# Side-chain swaps in a nanobody against an anti-anti-sigma factor

The target was an anti-anti-sigma regulatory factor (an antagonist of an anti-sigma factor) from Oscillatoriales, possibly a single domain of the full protein. The binder was a nanobody of 116 residues.

Target sequence: MTSSQAIRQPIVFQPQAGLDEATLSTIEQAVAQCDRGTLFAIDMSQVEMIDSPGLFTLVSALRTAREHGSRLAIYHLKSPVRVIFEITQLDRLFEIFDTQEAAIAAIAPELSSSNTNSDLAAA

Starting nanobody: EVQLVESGGGLVQPGRSLTLSCAASGFTVSDALVGWYRQAPGKQRELVAAIFLGLLLYADSVKGRFTISRDNAKNSIYLQMNSLRPEDTALYYCAAEISGEIPSYWGQGTQVTVSS

Here is the predicted structure of the unmutated complex.
């Protein structure tokens, strides 16, 4: 049993290998179905490297979330991917965190203070 | 106040070229992620090309045909569209993501129609 009506749960995507068009389509559909102010997050723990198509996907996802009044967080960046963000300076634009808990605390603090029944959706 | 004003759209024959322009005010284009998006009838808006600092990104469908560029002195962004195809027909928008600001900024759009 959950009290989901009392909190806005984050919607989390965890790409399995790369960031491709299917990943983007999944994010776009989820954003279209969610309320304004929903926290979307990409768990990057399974992504070993990123290339131009992957960066294209991330930029597209950021725009989609912001167009719907929502925020997009990214966490669990592996070192090779983090270096790419630093070189491109996309770390200045994206909200990047070490963990999901850090992202919630920074963006949706009401969720972190009463978060006992959170649900997760795999991407 | 942030403003983005697109121009350069029109009706062209397949295989021809067009250059879209976007004049920005209220922010410095060199400090932002700026890009071109398009929306064809009945389709979702999609990213066509983006520029952020030294990073250039293109949709697979336009690589080799479209070039995004930035003129910092005019605070403007351009999209050079070569070898146009009927599937490039869409309303084209200039958009910007500014660091530390949540809402994206959008222009009103300029129509590009590629038809015989």
């Amino acid at each position: 049993m959950t009290s989901s009506q009392a909190i806005r749960q984050p919607i989390v995507f965890q790409p399995q290998a790369g960031l491709d068009e299917a990943t983007l389509s999944t994010i776009e559909q989820a954003v279209a179905q969610c309320d304004r102010g929903t926290l979307f997050a990409i768990d990057m723990s399974q992504v070993e490297m990123i290339d131009s198509p992957g960066l294209f996907t991330l930029v597209s996802a950021l725009r989609t979330a912001r167009e719907h009044g929502s925020r997009l967080a990214i966490y669990h960046l592996k070192s090779p991917v983090r270096v790419i963000f630093e070189i491109t300076q996309l770390d200045r634009l994206f909200e990047i965190f070490d963990t999901q808990e850090a992202a919630i605390a920074a963006i949706a603090p009401e969720l972190s203070s009463s978060n006992t029944n959170s649900d997760l959706a795999a991407a | 106040e942030v403003q983005l004003v697109e121009s350069g759209g029109g009706l062209v024959q397949p295989g021809r070229s067009l250059t879209l322009s976007c004049a920005a005010s209220g922010f410095t284009v060199s400090d932002a992620l700026v890009g071109w998006y398009r929306q064809a009838p009945g389709k979702q808006r999609e990213l066509v090309a983006a520029i952020f600092l030294g990073l250039l990104l293109y949709a697979d469908s336009v690589k080799g045909r479209f070039t995004i560029s930035r003129d910092n002195a005019k605070n403007s962004i351009y999209l050079q569209m070569n070898s146009l195809r009927p599937e490039d027909t869409a309303l084209y928008y200039c958009a910007a993501e500014i660091s530390g600001e949540i809402p994206s900024y959008w222009g009103q759009g300029t129509q590009v129609t590629v038809s015989s």

Residues are numbered sequentially along each chain, not by an antibody scheme. The largely helical site on the target combined a hydrophobic patch (Leu55, Phe56, Val59, Leu62, Leu90 and Leu93) with charged residues, including Arg63, Arg66, Glu67, Arg71, Arg92 and Glu95. The starting nanobody met it with all three CDR loops and part of its framework.

All structures and binding effects described here were computed, not measured. Each design was made from the running best and compared with it.

## L57W

Upon L57W, the complex was predicted to form far less readily. Leu57, in CDR2, had rested against target Ser52, Leu55, Phe56 and Val59, whereas the tryptophan variant could not be placed reliably. The indole was probably too bulky for this space, and leucine was kept.

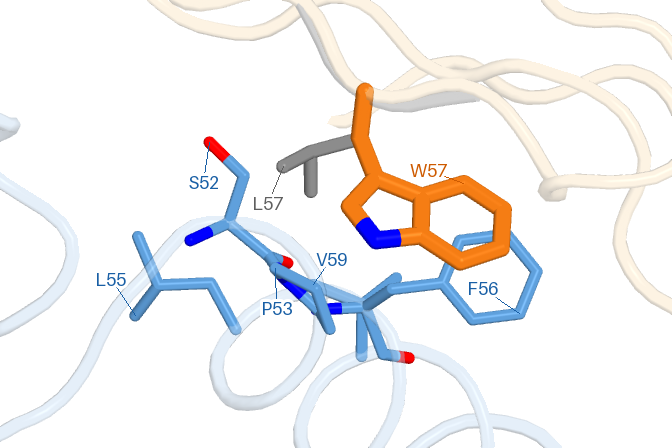
L57W overlaid on the earlier pose, with the old side chain gray, the new one orange and target Ser52, Pro53, Leu55, Phe56 and Val59 blue. These views use one predicted model apiece and draw its polar contacts as dashes; a bond that most other predictions lack is treated as absent in the text.

## I98T

The I98T variant was expected to bind about as well as the running best. In CDR3, Ile98 only grazed target Arg66 and Leu93, and threonine grazed Arg66 alone, so little direct contact was at stake. The swap was not carried forward.

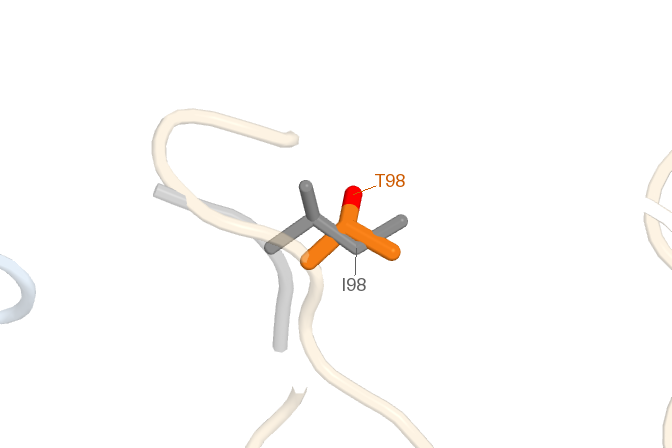
The I98T swap, with no target residue near enough to be drawn.

## A95Y

With A95Y, predicted binding went up, and this design became the running best. Ala95, at the base of CDR3, had no stable contact, and tyrosine merely brushed target Val59. Elsewhere, binder Ile98 gained a backbone hydrogen bond to target Arg66 and binder Ile102 packed against that arginine, while binder Leu57 left target Val59. The benefit may therefore have come indirectly, from a shift in the loop.

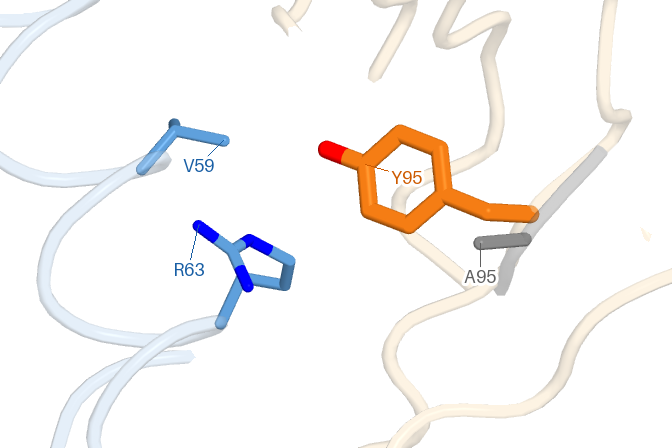
A95Y beside target Val59 and Arg63.

## I102R

Owing to I102R, the modelled complex weakened greatly. Ile102, in CDR3, had lain against target Arg66, Gly69, Ser70 and Arg71, but with arginine no dependable binding geometry emerged. Repulsion from the two target arginines was a plausible cause. The swap was discarded.

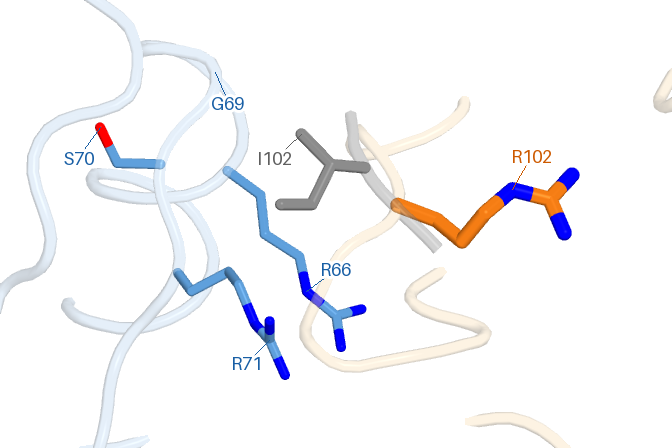
I102R overlaid on the earlier pose, with target Arg66, Gly69, Ser70 and Arg71.

## I102L

Under I102L, interaction with the target was predicted to be disfavoured. Of isoleucine's four target partners, leucine kept only Arg66, and binder Glu101 lost its backbone hydrogen bond to that residue. Since the two side chains are isomers, shape seemed to matter here beyond hydrophobicity. The running best was unchanged.

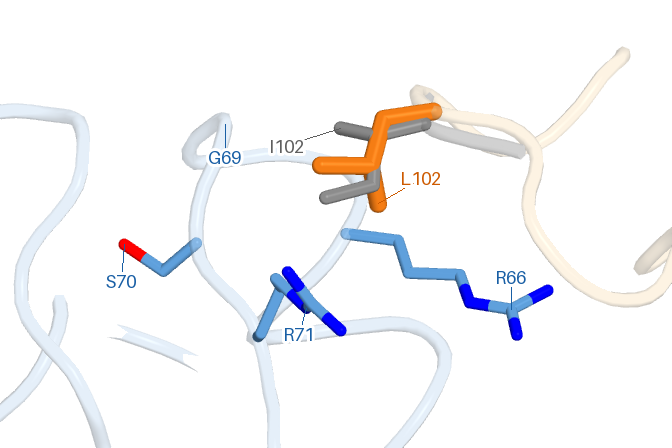
I102L beside target Arg66, Gly69, Ser70 and Arg71.

## P103R

Upon P103R, the complex was predicted to form more readily, and the swap was carried forward. Both proline and arginine made only glancing contact with target Arg66. Target Arg63 gained a backbone hydrogen bond with binder Arg45 and packing from binder Tyr95, but lost packing from binder Glu97. The contacts that binder Ile98 and Ile102 had gained with target Arg66 also lapsed. Removing proline may have let CDR3 resettle, although these mixed changes offered no clear explanation.

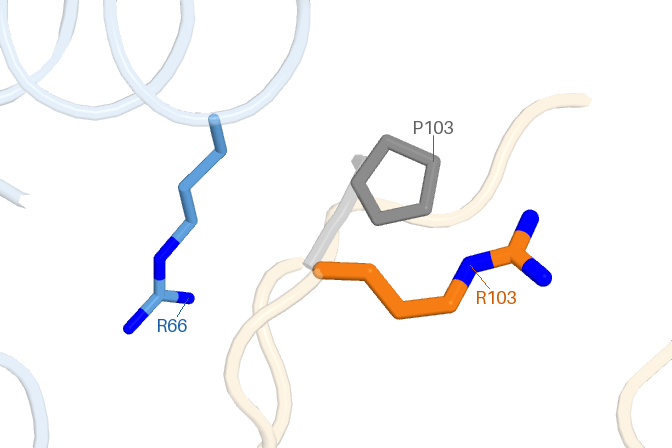
P103R beside target Arg66.

## E97D

The E97D variant was expected to bind far less avidly than the running best. Glu97, in CDR3, had packed against target Leu62 and formed a salt bridge with target Arg66. Aspartate, one methylene shorter, kept the bridge but leaned on Arg66 instead of Leu62, while binder Leu57 regained target Val59. Charge alone thus appeared insufficient without the reach of glutamate, which was retained.

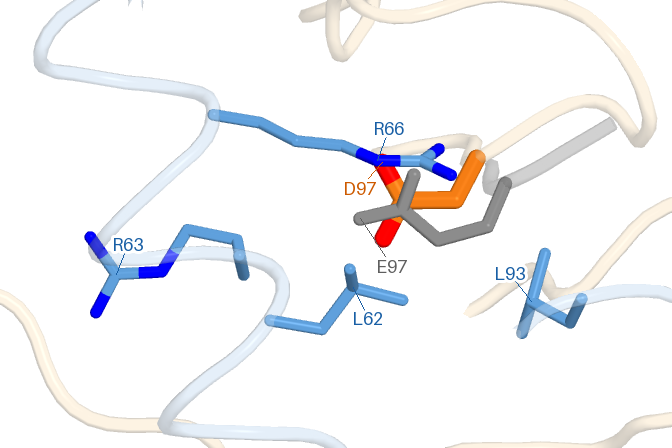
E97D among target Leu62, Arg63, Arg66 and Leu93.

## S99V

With S99V, computed binding rose, giving a new running best. Ser99, in CDR3, had hydrogen-bonded to the backbone of target Arg92, and valine packed against that residue instead. Nonpolar contact, which arginine can offer through its aliphatic stem, apparently outweighed both the lost bond and the lost packing of binder Phe52 on target Leu93.

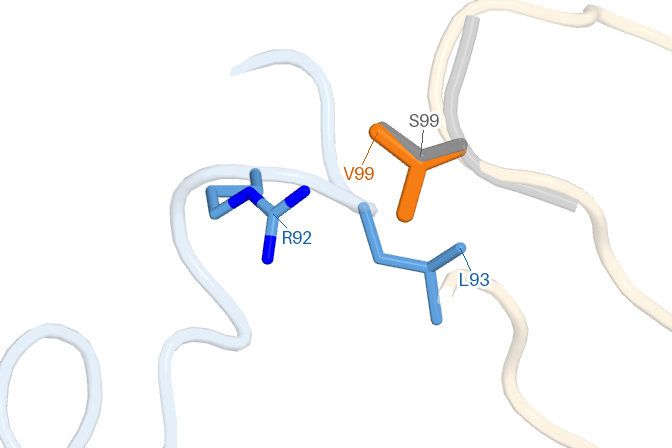
S99V beside target Arg92 and Leu93.

## Y95A

After Y95A, the modelled complex stayed about as stable as before. Returning to alanine removed the ring's contact with target Arg63. Binder Glu97 also left target Leu62, and target Glu67 exchanged a hydrogen bond with binder Trp106 for a salt bridge with binder Arg45, which may have compensated. Tyrosine's earlier advantage therefore seemed to depend on the surrounding sequence. The running best kept Tyr95.

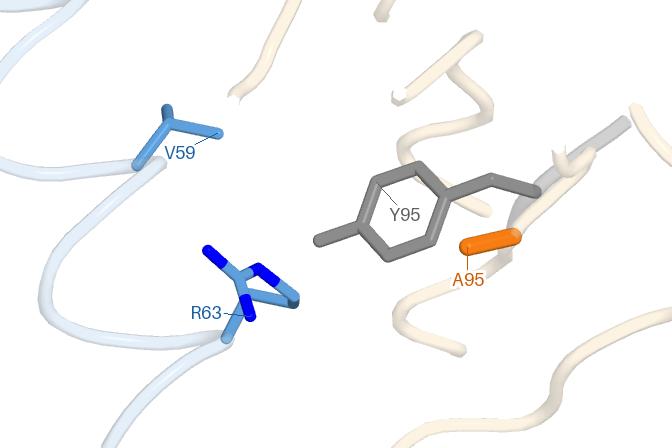
Y95A beside target Val59 and Arg63.

## I98A

Under I98A, binding was predicted to be strongly disfavoured, and the swap was dropped. Isoleucine and alanine each only skimmed target Leu93, so direct contact did not explain the result. However, binder Glu97 lost its packing on target Leu62, and binder Trp106 its hydrogen bond to target Glu67, as had also happened harmlessly with Y95A. Since threonine had been tolerated earlier, a β-branched side chain here may have supported the shape of CDR3.

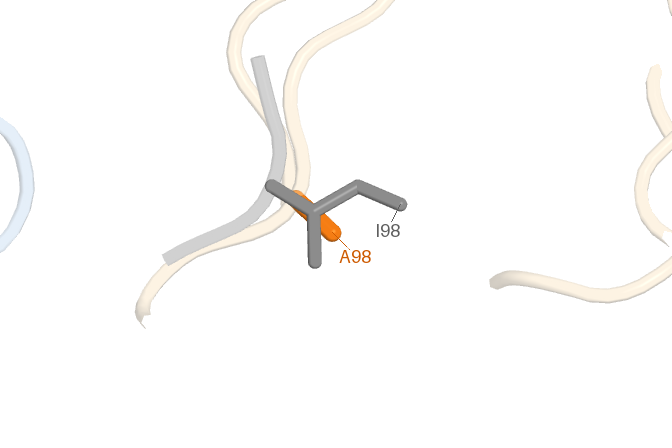
The I98A swap, with no target residue within drawing distance.

## Y95W

Upon Y95W, the complex was predicted to form about as readily as before. Tryptophan preserved the contact with target Arg63 and added one with target Val59, but binder Glu97 came away from target Leu62. Gain and loss may have cancelled, and Tyr95 stayed.

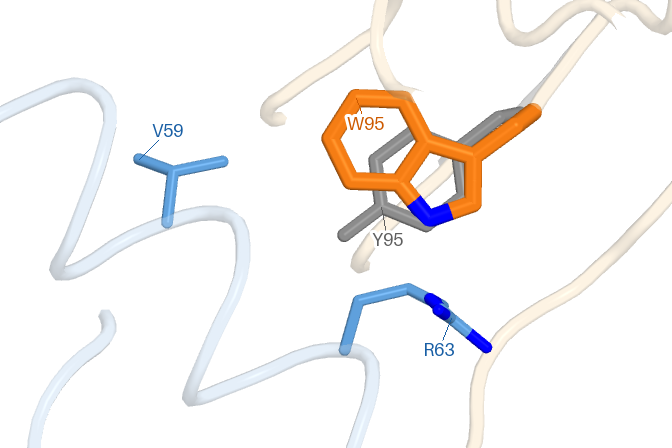
Y95W beside target Val59 and Arg63.

## I102Y

The I102Y variant was expected to bind more avidly than the running best, which it replaced. By this stage, binder Ile102 packed only against target Arg71, whereas tyrosine reached both Arg71 and target Glu95. A neutral aromatic ring with a polar tip probably suited this pair, since it can lie along opposite charges without repelling either.

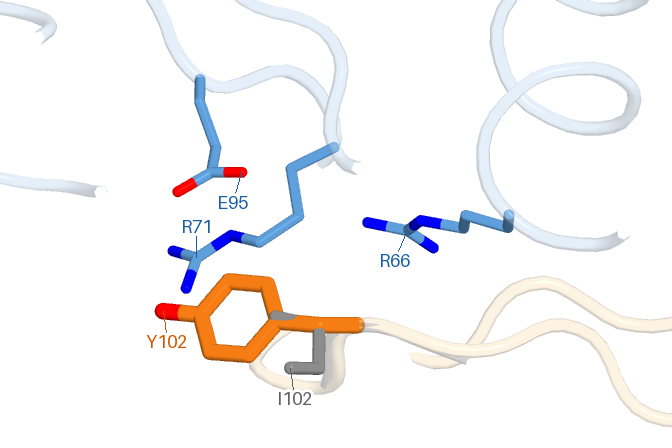
I102Y beside target Arg66, Arg71 and Glu95.

## L33A

With L33A, predicted binding fell sharply. Leu33, in CDR1, had packed against target Val59 and Leu93, while alanine scarcely reached Leu93. Binder Phe52 moved onto those two residues from target Gln89. Binder Glu97 also lost target Leu62, and binder Glu101 lost its backbone hydrogen bond to target Arg66. The swap probably opened a hydrophobic gap that rearrangement could not repair, and it was not kept.

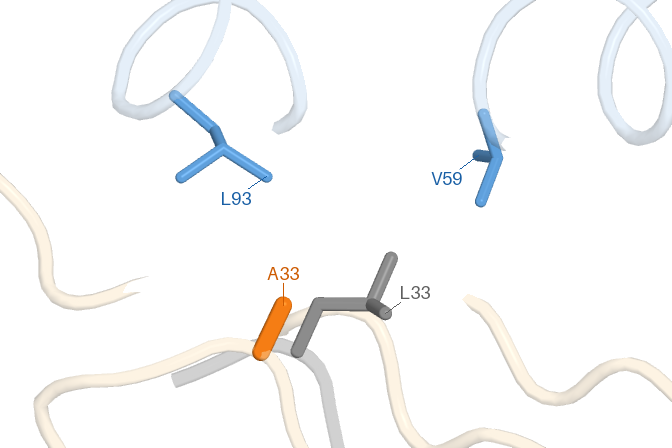
L33A beside target Val59 and Leu93.

## Y102E

Owing to Y102E, the modelled complex weakened. Glutamate still lay against target Arg71 and added a salt bridge to it, but put a negative charge near target Glu95, where tyrosine had packed. That repulsion and the loss of the ring presumably outweighed the bridge. Tyr102 was retained.

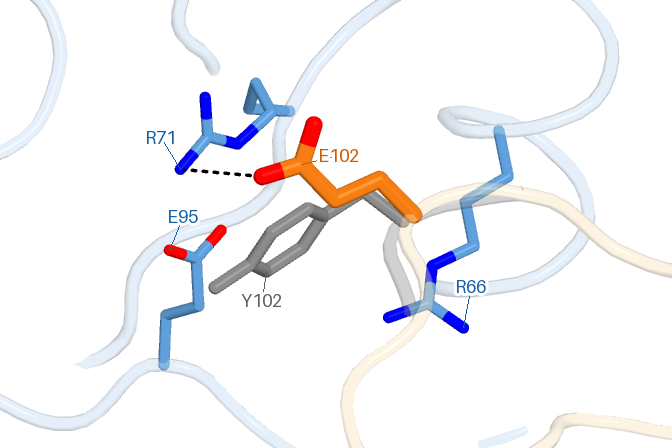
Y102E beside target Arg66, Arg71 and Glu95.

## Y58F

Under Y58F, the predicted interaction was essentially unaffected. Either ring at this CDR2 position made only marginal contact with target Phe56, suggesting that the hydroxyl contributed little. The swap was not adopted.

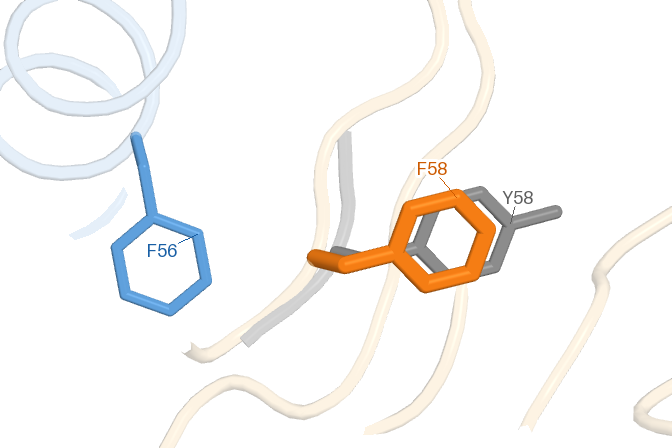
Y58F beside target Phe56.

## E97V

Upon E97V, the complex was predicted to form far less readily. Binder Glu97 had engaged target Leu62 and Arg66, and the valine variant yielded no trustworthy placement. Short and uncharged, valine presumably supplied neither the reach nor the salt bridge. Glutamate remained.

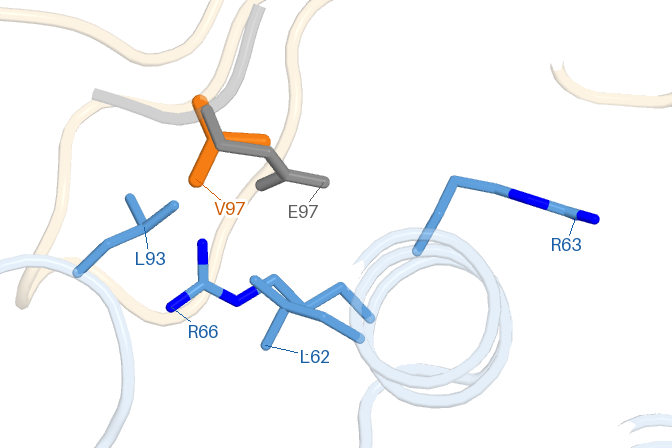
E97V overlaid on the earlier pose, with target Leu62, Arg63, Arg66 and Leu93.

## A95Y+S99V+I102Y+P103R

The best design overall carried these four CDR3 swaps. It was predicted to bind far better than the starting nanobody, and its interface was modelled with confidence.

Final sequence: EVQLVESGGGLVQPGRSLTLSCAASGFTVSDALVGWYRQAPGKQRELVAAIFLGLLLYADSVKGRFTISRDNAKNSIYLQMNSLRPEDTALYYCYAEIVGEYRSYWGQGTQVTVSS

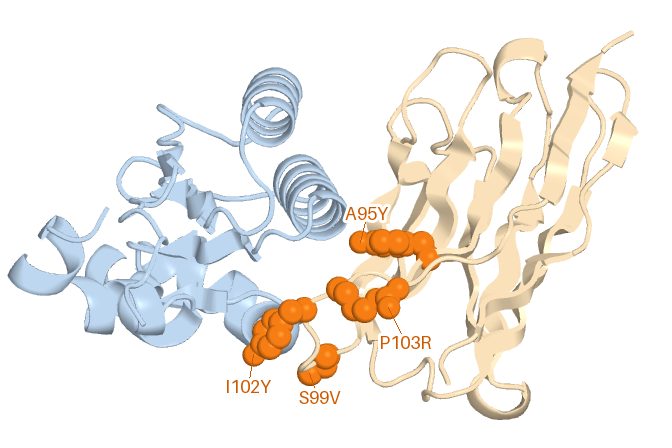
The whole final complex, with the target pale blue, the binder pale orange and the side chains of A95Y+S99V+I102Y+P103R as orange spheres.

## What the predictions favoured

Over the target's hydrophobic patch, the predictions favoured nonpolar side chains of matching size. Leucine served far better than alanine at binder position 33 and far better than tryptophan at 57. Binder Leu47, Phe52, Leu53, Leu55 and Ala59 completed this face, while binder Tyr37 and Trp106 met target Arg63, although none of these was varied.

Against the charged region, the preferred binder had Glu97, long enough to touch target Leu62 while pairing with target Arg66, and Tyr102, spanning target Arg71 and Glu95. Binder Val99 was preferred to serine against target Arg92, and binder Arg103 to proline, perhaps indirectly. Binder position 98 appeared to need a β-branched residue despite its minimal contact, whereas 58 accepted phenylalanine and 95, in the later designs, accepted alanine, tyrosine or tryptophan.

The predictions argued against trimming binder position 33 or 98 to alanine, crowding 57, or replacing Glu97 with a shorter residue, even an acidic one. At 102 they disfavoured leucine and both charges tried, especially arginine, and favoured the neutral ring of tyrosine.